Interviewer: What is the most distinctive residue at this site?

Designer: A phenylalanine on a helix of the target, a bacterial peptidyl-prolyl cis-trans isomerase. Side chains from a loop and a helix of the starting minibinder gather around its ring. Every structure and binding effect here is a computer prediction, not a measurement.

Interviewer: The target's sequence is: MGKTAVIKTSRGDITVALEGNLTPKTVSNFIALAHTGFYDGLTFHRREEGFVIQGGDPNGNGSGGSGYTVDAEIVPELRHEAYVIATARLADQVNPTRASSGSQFYITLAAAPFLDGAYTVFGRVIDGTDVVDAILVGDEIVTVEIR

The binder starts as: MSLEEIKKEFEEILKTENPDELIDKMLKLFKEIGVPTVTSGIQSKEGMKNLAKKYNLTLEDLRNIFMEEFEMFLKYLKDKNQ

In silico complex, binder last:
Amino acid sequence: MGKTAVIKTSRGDITVALEGNLTPKTVSNFIALAHTGFYDGLTFHRREEGFVIQGGDPNGNGSGGSGYTVDAEIVPELRHEAYVIATARLADQVNPTRASSGSQFYITLAAAPFLDGAYTVFGRVIDGTDVVDAILVGDEIVTVEIR
Amino acid sequence: MSLEEIKKEFEEILKTENPDELIDKMLKLFKEIGVPTVTSGIQSKEGMKNLAKKYNLTLEDLRNIFMEEFEMFLKYLKDKNQ
């Protein structure tokens, strides 16, 4: 799974190297959703300055998803450095295995080591960090291309 | 607010016995101090109410969710102060 995703947004393109060998379930699911057009027209519904942008929720408010979860793939090699892509998930109280949202993801704007060990990181931005920095709430995912 | 004042306020709010009031006060505190969360469903009052309904959460369950998020915040502060 040495694939690359191009997240085409209303602000430009974000190119992500997917960690298919280390997080095969998470990457396979992301690719499947991309191929079906699941992300097309969804928004980045949240931006926290100096922390993350977040998207991939068909409800556009953090409450929705794909209708299923993906097993956690939390590996020490994949840390929350700046400009990585990772999955959101429900709190430990209702989700003790820390299973990922099937669709909600965030991209870090800065290193966030306090999240290491707690969330699945599945890729890193290799081009378009300026686009990531420019994303505002309501900006759209036009489509996700797998290369 | 100092870290000691934040901890004291958090613990005081945690004692709230009305679930809606607990949620309101805690989300207000978390927004005020900038708790950096990527946990689904706890970023708004509506989200927390939906979560509580879906999973039939007790008051103690809500307290546990907020305690986990506050623990993540303390880790965040420790990392920034290295």

Each trial mutates the best binder so far, the reference. What does the first do, with Y55->R, L57->F, N64->D and Y76->P?

Designer: Predicted binding is greatly reduced, and no reliable complex emerges. In the reference, Y55 rests on target L90 and V94, N64 on Q93, and Y76 on F114. Proline may disrupt helix 4, but no mutation can be singled out.

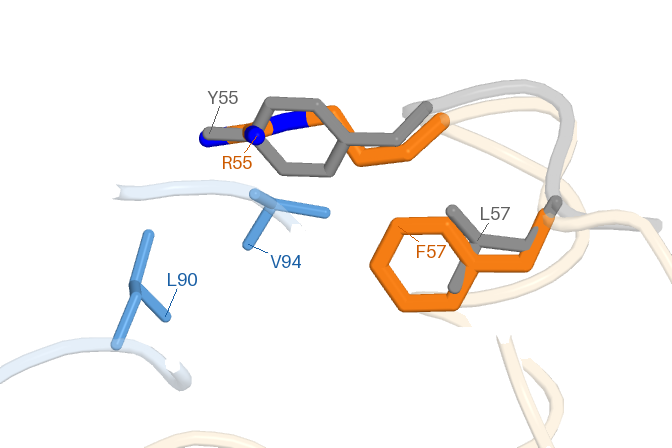
Y55->R and L57->F overlaid on the earlier pose near target L90 and V94, with old side chains gray, new ones orange and target residues blue. These views use one predicted model apiece and draw its polar contacts as dashes; the text goes by what most predictions agree on, which may be fewer bonds.

Interviewer: And Y76->M alone, in helix 4?

Designer: Predicted binding is unchanged. Methionine lies against target F114 as tyrosine does, so this contact apparently needs no aromatic ring.

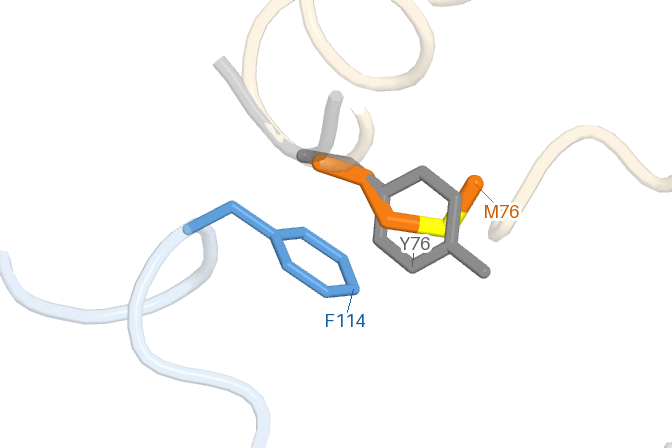
Y76->M beside target F114.

Interviewer: What about D20->E, T37->S, T39->S and S40->E together?

Designer: They rank about level and are not kept. Position 20 has no stable contact. Both serines preserve hydrogen bonds, to target R46 and Y119, though S39 loses L90 and A91. E40 retains the backbone pairing with target R89 and bonds to S101.

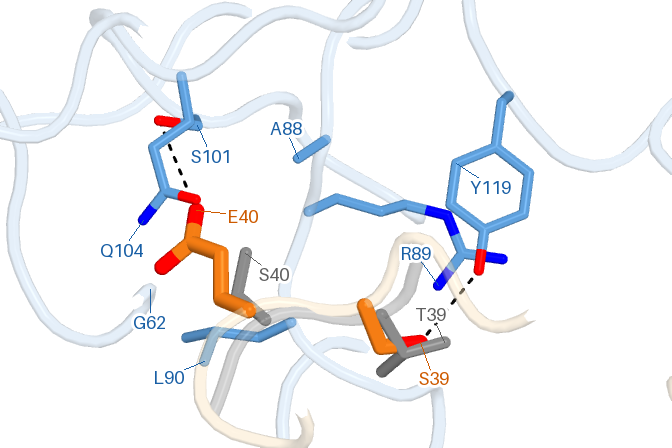
S40->E and T39->S with target R89, L90, S101 and Y119.

Interviewer: How does Q43->P fare, in the binder's loop?

Designer: It ranks lower. Proline still meets target R46, but elsewhere the binder gains contacts with N61, S63 and L90 while losing ones with V94 and L115. The rigid ring may shift how the binder sits.

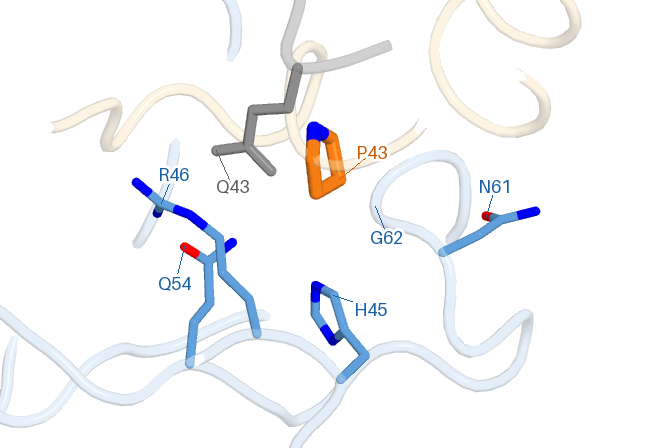
Q43->P near target H45, R46 and Q54.

Interviewer: And I65->N, in helix 4?

Designer: This is expected to be a much weaker binder, with no trustworthy placement. Isoleucine fits against target A91 and Q93, and a polar amide probably cannot replace that hydrophobic support.

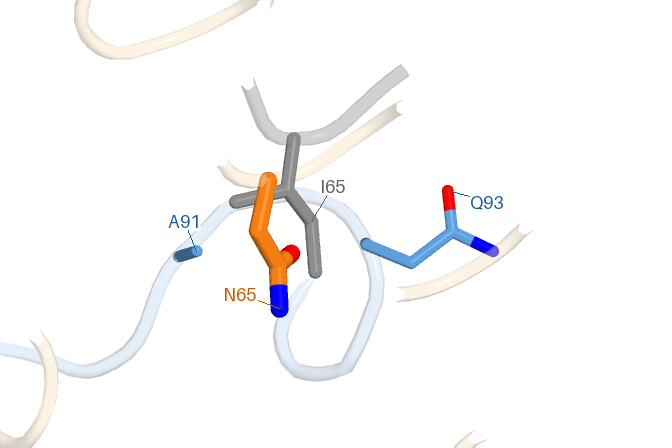
I65->N beside target A91 and Q93.

Interviewer: What does T39->A do in the loop?

Designer: Predicted binding is reduced. Threonine touches target L90 and A91 and hydrogen-bonds to Y119, while alanine only grazes the surface. Serine keeps that bond in the earlier, neutral combination, so the missing polar group is the likely cost.

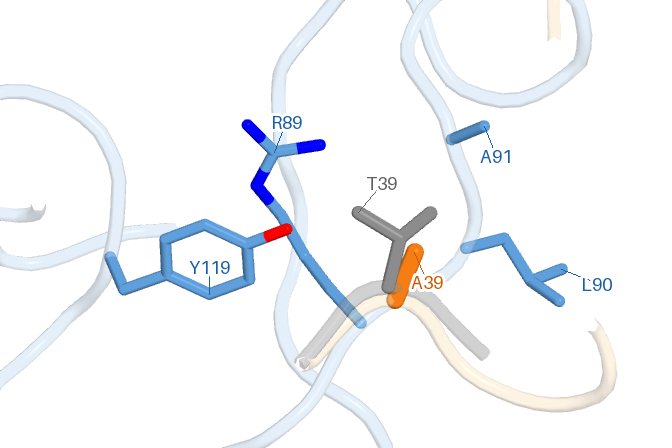
T39->A with target L90, A91 and Y119.

Interviewer: What happens with P36->I, V38->A, M72->Q and K75->Y?

Designer: The variant ranks far lower and has no dependable pose. The original residues cover a largely hydrophobic patch: V38 nestles among target F51, V52, Y106, L115 and Y119, and the others all touch F114. Disturbing that cover plausibly hurts, though the blame cannot be divided.

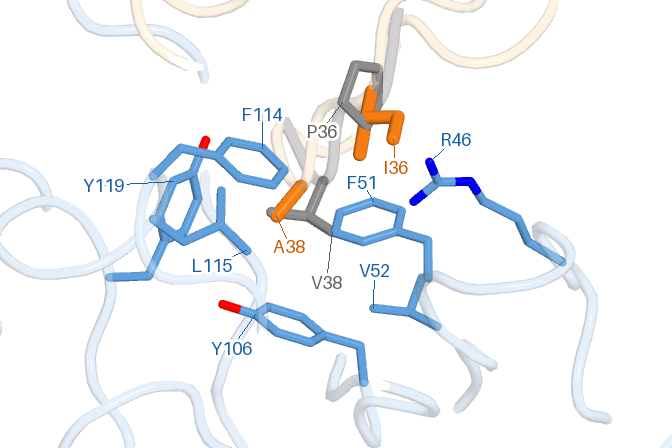
V38->A and P36->I near target F51, Y106, F114 and L115.

Interviewer: And E68->L, in helix 4?

Designer: It is expected to be a weaker binder. Glutamate sits close to target D92, and leucine keeps the contact while removing the like charge. That sounds helpful, so the contacts leave this result unexplained.

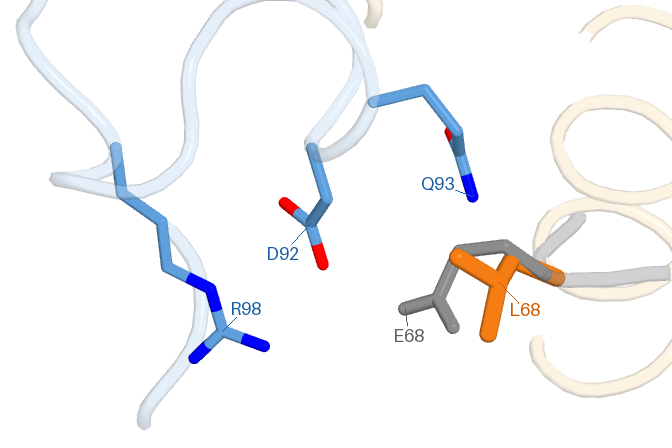
E68->L near target D92 and Q93.

Interviewer: What about T39->N?

Designer: Predicted binding is improved, and this becomes the reference. Asparagine keeps the hydrogen bond to target Y119 and also lies against that residue, although positions 39 and 40 lose touch with L90. The amide seems to suit the tyrosine better than a hydroxyl does.

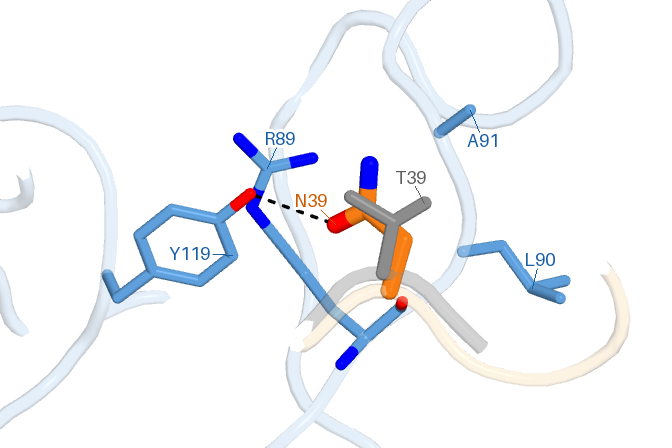
T39->N with target L90, A91 and Y119.

Interviewer: How do S40->E, S44->N, N64->K and D79->Y fare together?

Designer: They rank higher, and all carry forward. E40 keeps the backbone pairing with target R89, trading serine's additional hydrogen bond for contact with R89 and L90. N44 gains a bond to the backbone of target N61, and binder Q43 gains one to Q54. K64 and Y79 give up hydrogen bonds but stay against target Q93 and the P113–F114 pair, respectively. No single mutation can take the credit.

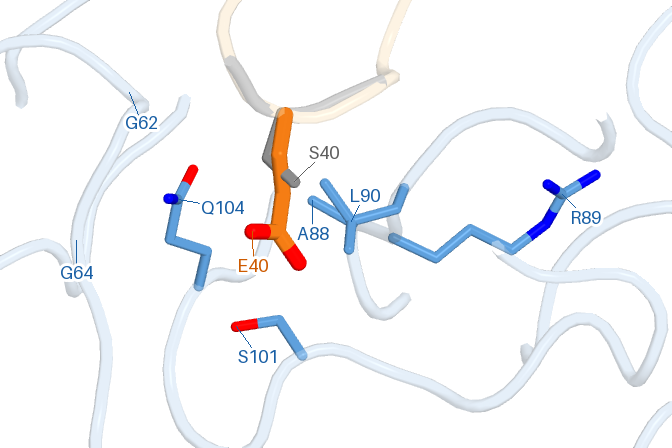
S40->E near target R89, L90 and Q104.

Interviewer: And Q43->H?

Designer: This is expected to be a stronger binder, and it is the new reference. Histidine gives up the bond to target Q54 but touches H45 as well as R46. Binder E40 reaches Q104, while N44 stays against N61 without its hydrogen bond. A flat, polar ring may fit well beside the target's histidine and arginine.

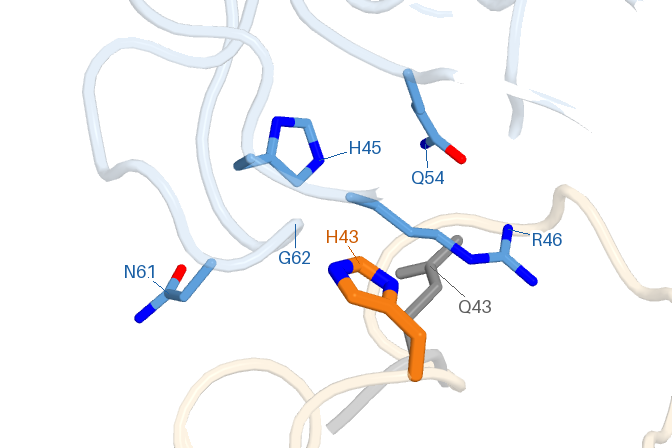
Q43->H with target H45, R46 and Q54.

Interviewer: What does V38->F do in the loop?

Designer: Predicted binding is sharply reduced. Phenylalanine touches target F51 and F114 but loses valine's contacts with V52, Y106, L115 and Y119. Binder P36, N39 and M72 lose contacts too, suggesting that the ring is too large for the pocket and displaces its neighbours.

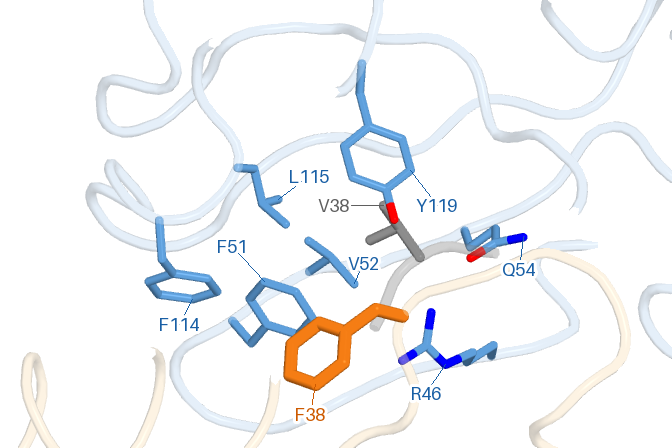
V38->F among target F51, V52, F114, L115 and Y119.

Interviewer: And G47->A, in helix 3?

Designer: It ranks about the same, so glycine stays. The methyl group makes fuller contact with target N61 and S63, but binder N44 loses N61, perhaps cancelling the gain.

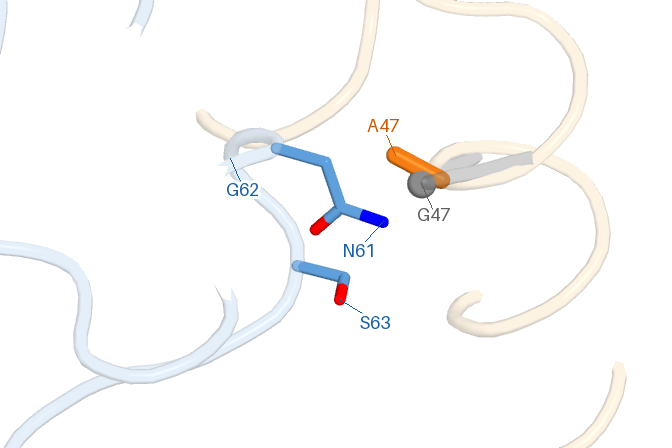
G47->A beside target N61, G62 and S63.

Interviewer: What about F73->Y, in helix 4?

Designer: Predicted binding is unchanged. Neither ring has a lasting contact with the target, so the added hydroxyl has no evident partner there.

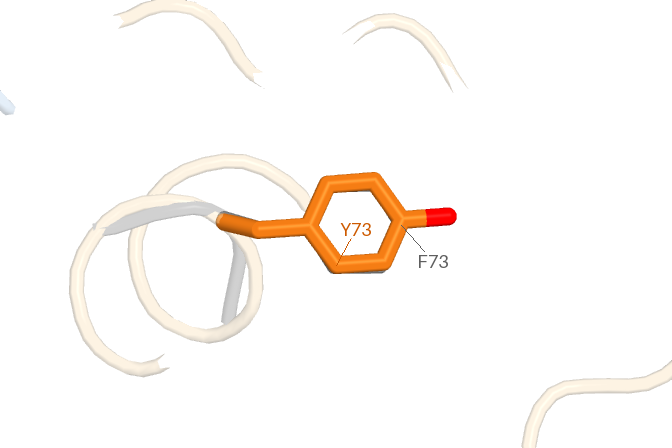
F73->Y, with no target residue close enough to draw.

Interviewer: And P19->A, in helix 2?

Designer: The ranking holds steady. Neither proline nor alanine engages the target, and the reference stays.

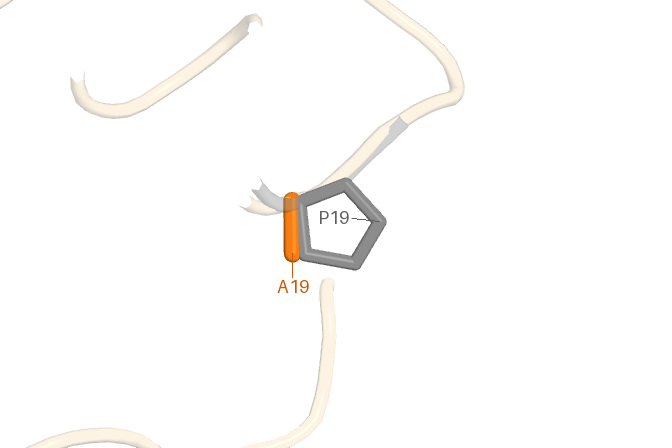
P19->A, with no target residue near enough to show.

Interviewer: How does E40->Y fare in the loop?

Designer: It ranks far lower. Tyrosine keeps the backbone pairing with target R89 and adds contacts with A88 and S101, but binder H43 loses H45. Since serine and glutamate are both accommodated, the bulky ring may be crowding the loop.

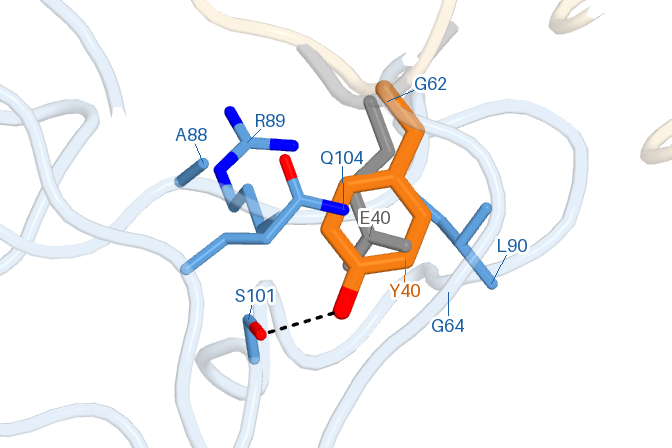
E40->Y among target A88, R89, L90, S101 and Q104.

Interviewer: What about E68->M?

Designer: Predicted binding is reduced. In this reference, glutamate touches target A91 and D92 and hydrogen-bonds to the D92 backbone. Methionine only brushes D92, and binder D61 loses contact with Q93. Like leucine, it has no carboxylate, whose polar interaction may outweigh the nearby like charge.

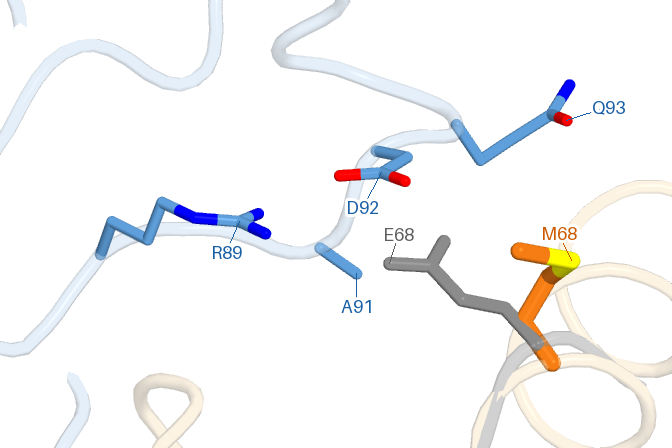
E68->M near target A91, D92 and Q93.

Interviewer: And V38->E?

Designer: It is expected to be a far weaker binder, and its position on the target is uncertain. Putting a charge into valine's hydrophobic pocket probably means shedding water with little in return.

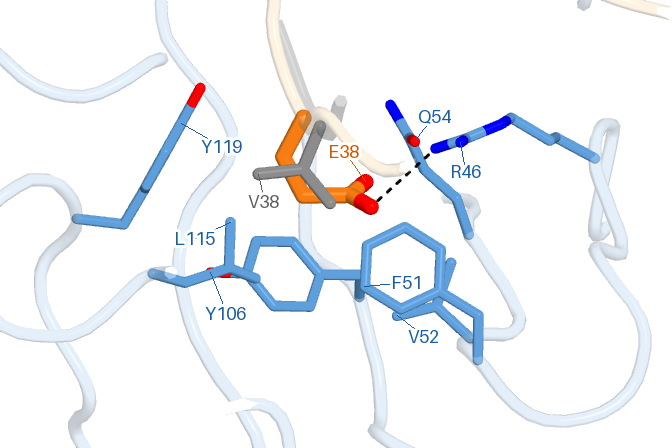
V38->E with target F51, V52, Y106, L115 and Y119.

Interviewer: What does H43->L do?

Designer: It ranks lower. Leucine keeps target R46 but loses H45, and binder N39, E40 and N44 lose contacts, despite gains at target S101 and V94. With proline also falling short, this position seems to prefer a polar side chain.

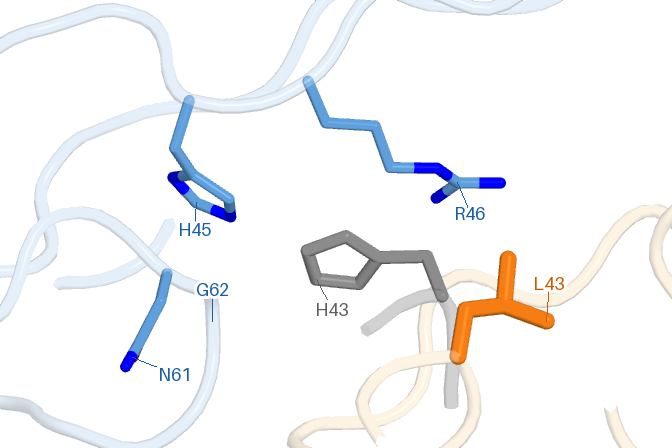
H43->L beside target H45 and R46.

Interviewer: Which design is best overall?

Designer: The one carrying T39->N, S40->E, Q43->H, S44->N, N64->K and D79->Y. It ranks far higher than the start, with a confidently predicted interface.

Its sequence is: MSLEEIKKEFEEILKTENPDELIDKMLKLFKEIGVPTVNEGIHNKEGMKNLAKKYNLTLEDLRKIFMEEFEMFLKYLKYKNQ

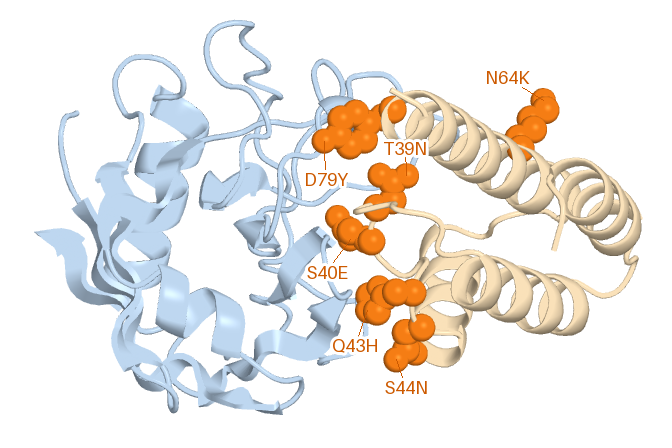
The final complex, with the target pale blue, the binder pale orange and side chains that differ from the start as orange spheres.

Interviewer: So what does this target want from a binder?

Designer: The predictions favor a closely fitted loop. It places a compact hydrophobic valine at 38 in the pocket around target F51 and L115, a hydrogen-bonding asparagine at 39 against Y119, and histidine at 43 beside H45 and R46. The backbone at 37, 40 and 41 bonds to target R46, R89 and G62, with glutamate or serine accommodated at 40.

From helix 4, they favor hydrophobic I65 against target A91 and Q93, and glutamate at 68 despite the neighbouring D92. Binder P36, M72, Y76 and Y79 surround target F114, with methionine serving equally at 76.

They disfavor bulk or negative charge at 38, alanine at 39, tyrosine at 40, proline or leucine at 43, a polar amide at 65, and hydrophobic replacements at 68.